Student: The target is a bacterial dUTP diphosphatase.

Its sequence is: MNDPIRITVEEPWLVPARQYPGDAGADLKAKEIAFIEPGECEVVGTGVAIAIPYGYAGLVFPRSGLATKEGLRLANCVGVIDHQYRDEIKVPLYNDSGQTRAVSRGERVAQLVILPIELPEFPVVDSLPPTDRGKGGFGSTGV

The starting minibinder is: GKVVMDEDLAVERVDEKIGYASEEEVKNAIEKLAKKLGDFDLYIDHERDFDIVVNYLIKLMGR

The predicted pose of the binder on its target:
Amino acid sequence: MNDPIRITVEEPWLVPARQYPGDAGADLKAKEIAFIEPGECEVVGTGVAIAIPYGYAGLVFPRSGLATKEGLRLANCVGVIDHQYRDEIKVPLYNDSGQTRAVSRGERVAQLVILPIELPEFPVVDSLPPTDRGKGGFGSTGV
Amino acid sequence: GKVVMDEDLAVERVDEKIGYASEEEVKNAIEKLAKKLGDFDLYIDHERDFDIVVNYLIKLMGR
């Protein structure tokens, strides 16, 4: 997909940006300081809302520096921004360290990747078609 | 690490929120925050961040 995707931002410096041309992830930044106590989760606002087109999803991935240097990880592992979601993108940071941590205003706290998705139906069948690796009890094909 | 903020303004803002604060109380809370953050340094120069930090300092003061 090459069409631009519309966003709103609370401040111009919050616009998601890719560090290098061609990077998959665009950086999401904390709009304000947040303190995260040990063993707790703090939902960090990015000041960004996005109009994901139909047939696509926004995936919010962690950045490695937060995990390795500060013990902060995404509580949901990966955020999924659906086509109809129009609220602020929020980043739930969990503090897996024994020390109070903070994210500063403007600190990169996650990265946003836009990917095409498939939206198939999931018909329920009695058994699945066999494969060369799938040995064992085969039922009738329920396609 | 260190917490760099306008300490006179912090005293003023704490006083506005809880009725009074001594300069010593607020300075001690800032030092306590700096210790809690380990190696992390904070530079507070934006109004929204300043208010958030002031609220956190009040929490550290036990008030």

All structures and outcomes here are computed rather than measured, with each effect judged by comparing predicted interfaces.

What does the binder swap Y56N do?

Tutor: It is computed to be unfavorable, so the start remains the working design. Y56, on the binder's third helix, rests against target F35 and hydrogen-bonds to target E37. With asparagine there is no reliable placement of the binder, perhaps because a short polar side chain cannot cover F35 as a ring does.

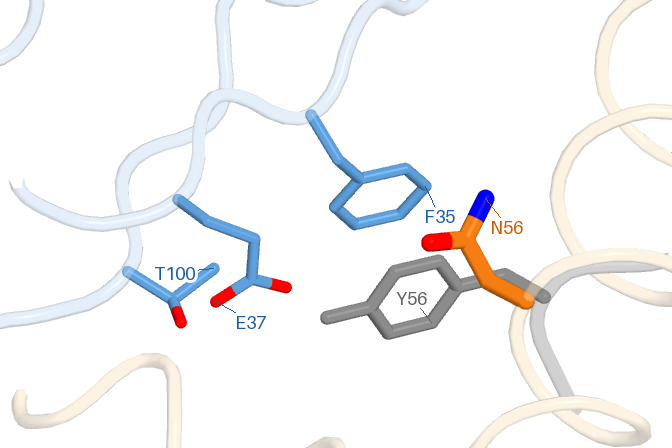
Y56N beside target F35, E37 and T100, with the old side chain gray, the new one orange and target residues blue. Only one of the repeated predictions is pictured each time, with dashes for its possible hydrogen bonds; some don't hold up in repeat predictions, and the text doesn't count them.

Student: What about Y56F?

Tutor: This swap is expected to help, and it enters the working design. Phenylalanine gives up the hydrogen bond but lies against both target F35 and E37, while binder I52 now reaches F35 too. The ring seems to be the useful part, and the hydroxyl dispensable.

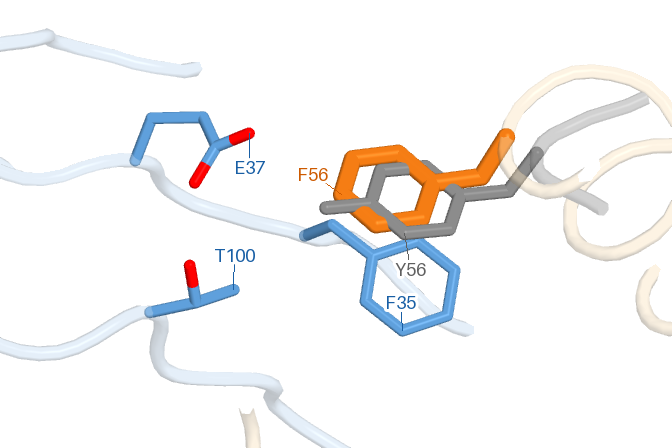
Y56F with target F35, E37 and T100.

Student: How does F56G compare with that?

Tutor: It is computed to be strongly unfavorable. Glycine removes the whole side chain that met target F35 and E37, and the predicted binding arrangement becomes uncertain. Glycine also tends to destabilize helices, which may add to the cost. F56 stays.

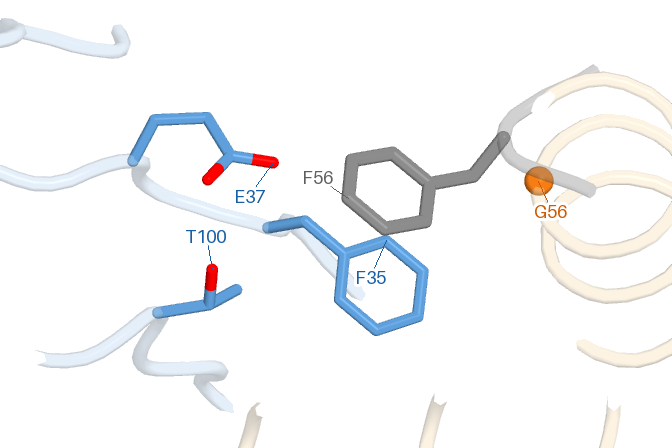
F56G near target F35, E37 and T100.

Student: And F56H?

Tutor: Histidine is expected to hurt badly, so it is not kept. It still meets target F35 but no longer E37, and binder K36 loses its hydrogen bond to target T100. A smaller, more polar ring is apparently a poor substitute for phenylalanine.

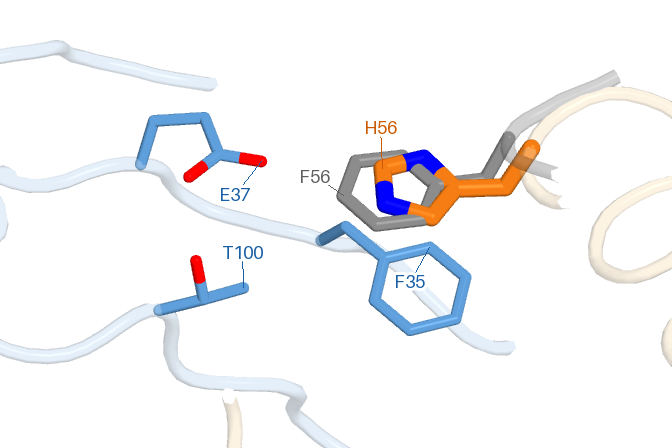
F56H alongside target F35, E37 and T100.

Student: What happens with R48K?

Tutor: The swap is computed to be about neutral, and the working design keeps R48. That arginine, on the third helix, forms a salt bridge with target E32, which lysine only grazes. Elsewhere, binder K36 gains a backbone hydrogen bond with target Q99. Either the bridge contributes little or the new bond offsets its loss.

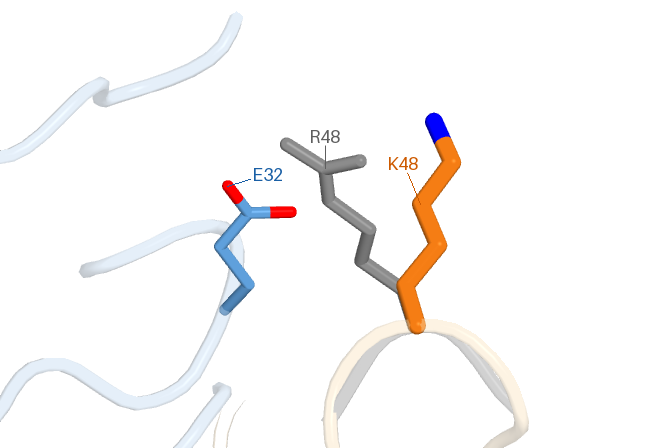
R48K next to target E32.

Student: How does the L37R mutant fare?

Tutor: It is computed to be highly unfavorable, and L37 stays. From the second helix, leucine sits against target F35 and T100. Arginine instead contacts target A102 and hydrogen-bonds to its backbone. Binder F40 shifts from target A102 to E70, and binder F56 picks up target T100. These gains probably cannot repay putting a long, charged side chain where a compact, nonpolar one fitted.

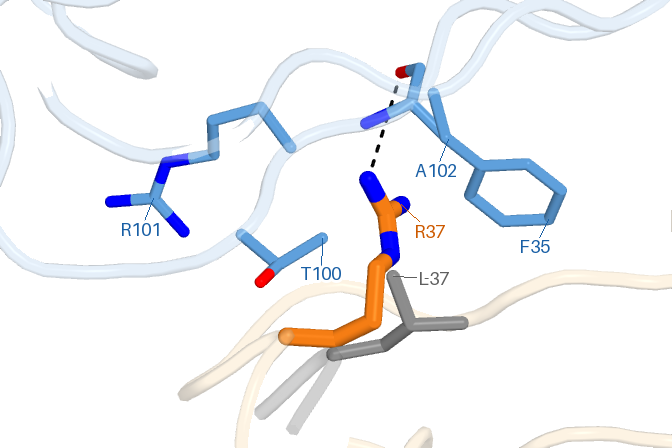
L37R among target F35, T100, R101 and A102.

Student: What does V53T do?

Tutor: It is computed to be favorable and joins Y56F in the working design. Valine, on the third helix, touches target I33 and F35, whereas threonine keeps only F35. Binder L37 trades target F35 for R101, and binder F56 gains target T100. Threonine is close to valine in size and shape, so a subtle resettling is plausible, but the contacts do not clearly explain the gain.

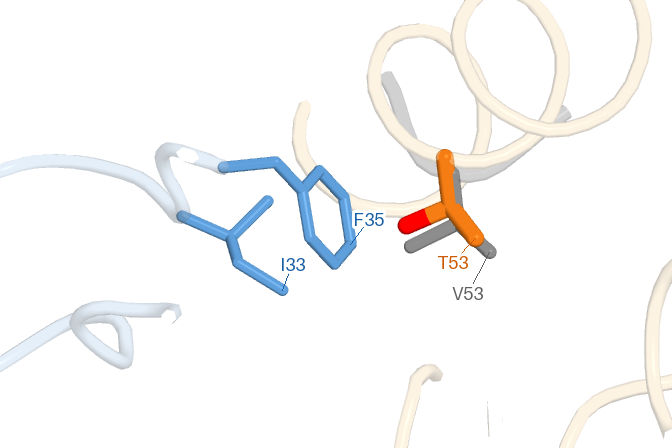
V53T with target I33 and F35.

Student: With T53 in place, what about F56N?

Tutor: That is expected to hurt a great deal, so F56 is retained. Phenylalanine spans target F35, E37 and T100, while asparagine reaches only F35. Together with the other swaps here, this suggests a need for a large, mostly nonpolar ring.

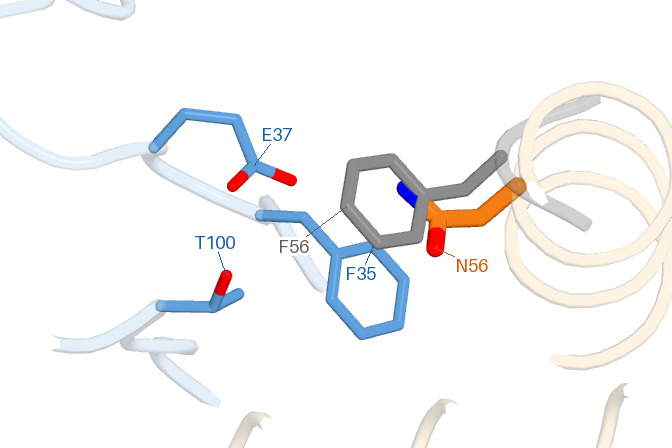
F56N beside target F35, E37 and T100.

Student: What is the effect of F40V?

Tutor: It is computed to be very unfavorable and is dropped. In the working design, binder F40 sits in a loop and only brushes target E70, yet the valine mutant has no dependable predicted position on the target. So faint a contact does not explain this. Valine branches close to the backbone, which might suit the loop's shape poorly.

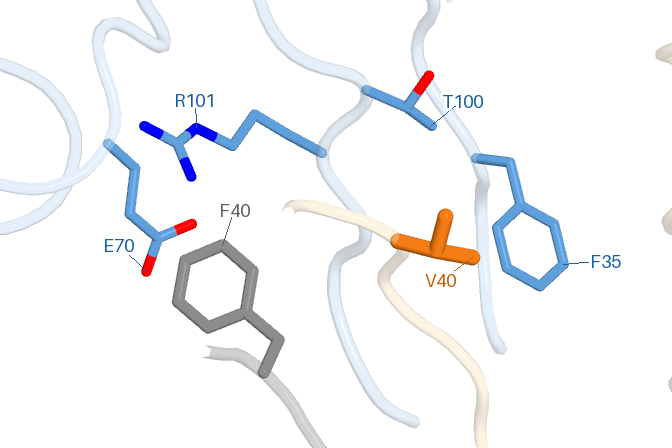
F40V laid onto the earlier design's pose, with target F35, E70, T100 and R101.

Student: And K36Q?

Tutor: Little change is expected, and K36 stays. This second-helix lysine forms a salt bridge with target E37, and it both leans on and hydrogen-bonds to target T100. Glutamine keeps only the hydrogen bond. Binder K59 takes up a bridge with E37, however, which may compensate.

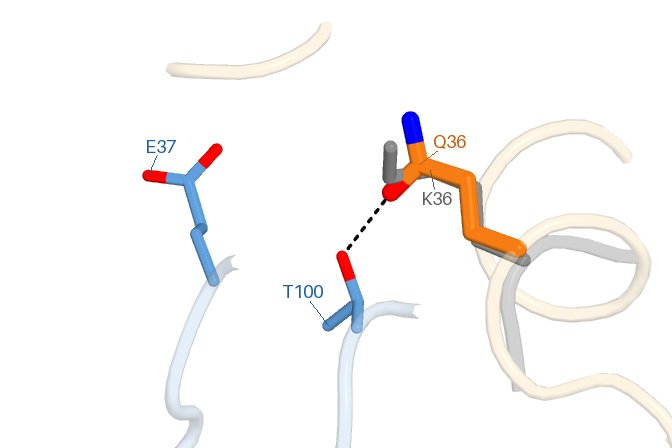
K36Q near target E37 and T100.

Student: How about K36H?

Tutor: This one is expected to hurt, and it is set aside. Histidine keeps both kinds of contact with target T100, and binder K59 again takes over the bridge to target E37. This time, though, binder L37 loses its contact with T100. The rigid ring may disturb its neighbor in a way that flexible lysine and glutamine do not.

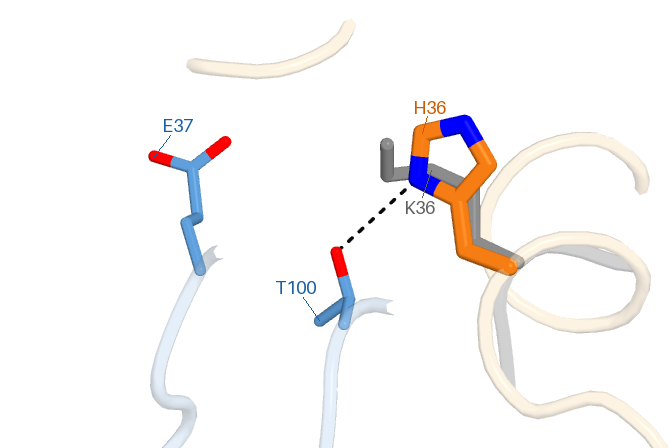
K36H with target E37 and T100.

Student: What does D49I do?

Tutor: The swap is computed to be strongly unfavorable, so D49 remains. From the third helix, aspartate hydrogen-bonds to the backbone of target I33 and nestles against I33 and R105. Isoleucine's side chain can neither make that bond nor complement R105's positive charge, which may be why the binder can no longer be placed with confidence.

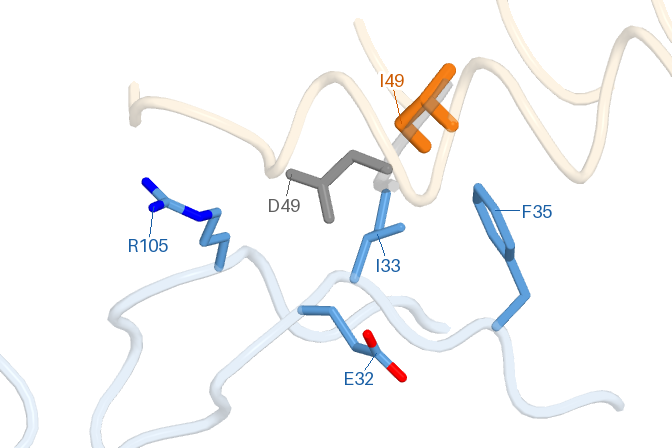
D49I laid onto the earlier design's pose, with target E32, I33, F35 and R105.

Student: What about T53W?

Tutor: Tryptophan is expected to hurt severely, and the working design keeps T53. Threonine fits against target F35, while the mutant yields no trustworthy arrangement of the complex. Since valine and threonine are both accommodated, the likely problem is too much bulk in a tight space.

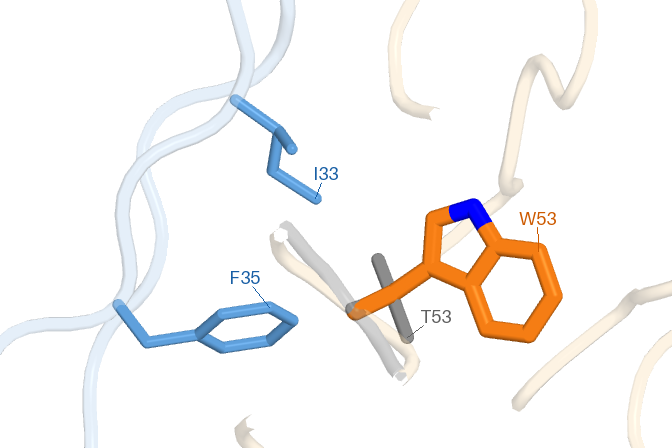
T53W beside target I33 and F35.

Student: How does I44G fare?

Tutor: It is computed to be roughly neutral and is not carried forward. I44, on the binder's second strand, hardly reaches target I33, and glycine makes no consistent contact. Binder L37 moves from target T100 and R101 to F35, and binder F40 gains target V103 and S104. The side chain at 44 appears to add little to the interface.

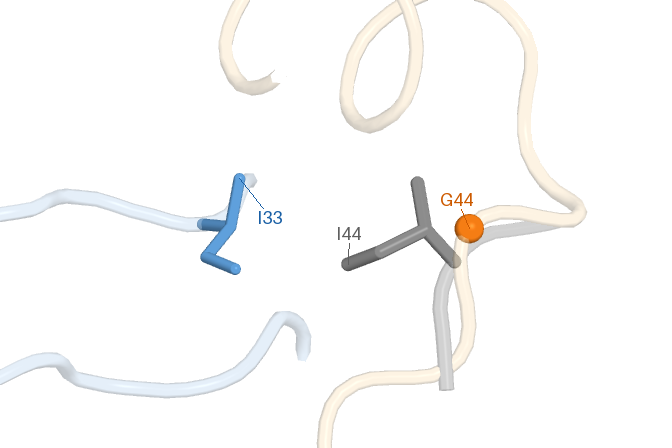
I44G next to target I33.

Student: And D49E?

Tutor: It is computed to be unfavorable, so aspartate stays. Glutamate preserves the hydrogen bond to the target's I33 backbone and the contacts with I33 and R105, and it also touches target E32. Its extra length may strain the fit or bring two negative charges too close.

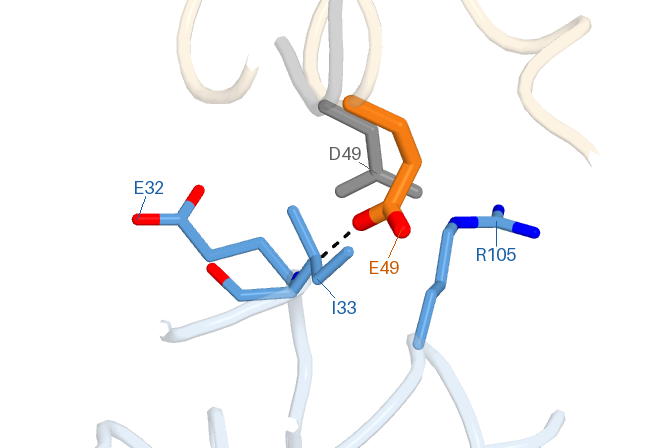
D49E among target E32, I33 and R105.

Student: What happens with F40E?

Tutor: This swap is expected to help, and it becomes part of the working design. Where phenylalanine skimmed target E70, glutamate lightly touches target R101 and A102. Binder L37 gains a backbone hydrogen bond with target Q99, while binder F56 loses target T100. A negative charge near R101 may be useful, and glutamate, like phenylalanine, lacks valine's branch next to the backbone. The direct contacts are too faint to settle the reason.

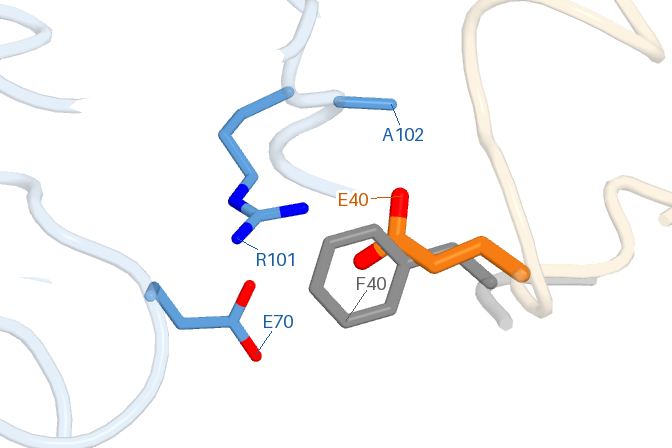
F40E with target E70, R101 and A102.

Student: Which design is best overall?

Tutor: The one carrying F40E/V53T/Y56F, which is computed to be far more favorable than the start.

Its sequence is: GKVVMDEDLAVERVDEKIGYASEEEVKNAIEKLAKKLGDEDLYIDHERDFDITVNFLIKLMGR

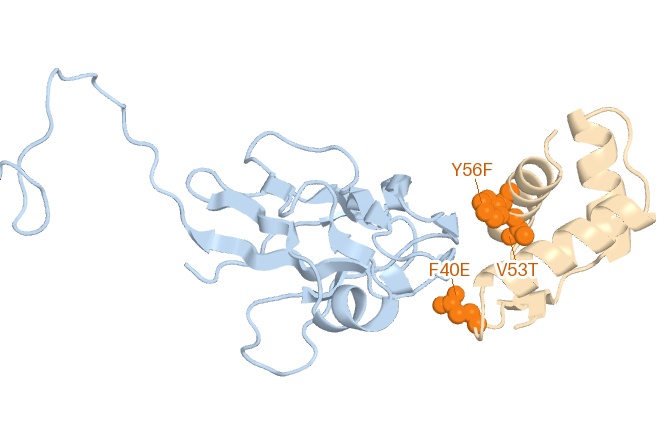
The whole final complex, with the target pale blue, the binder pale orange and the side chains that differ from the start as orange spheres.

Student: What does this target want from a binder?

Tutor: The predictions favor a largely nonpolar cover over target I33 and F35. Binder L33, L42, I52, T53 and F56 surround F35, with L42 and I52 also reaching I33, although L33, L42 and I52 are not tested by any swap. Position 56 does best with phenylalanine, position 53 with a small side chain, preferably threonine, and position 37, beside target T100, with leucine over arginine.

Around that patch, they favor well-fitted polar groups. Aspartate at binder position 49 appears to have the length and chemistry to meet the target's I33 backbone, and glutamate is preferred in the binder's loop at 40. Binder H46 hydrogen-bonds to target R105, while salt bridges link binder R48 to target E32, binder K36 to target E37, and binder K59 to the target's E37 and E40. Parts of this rim look tolerant, since lysine at 48 or glutamine at 36 changes little.

The binder choices expected to hurt are glycine, asparagine or histidine at 56, tryptophan's bulk at 53, arginine at 37, histidine at 36, valine at 40, and a nonpolar or longer side chain at 49.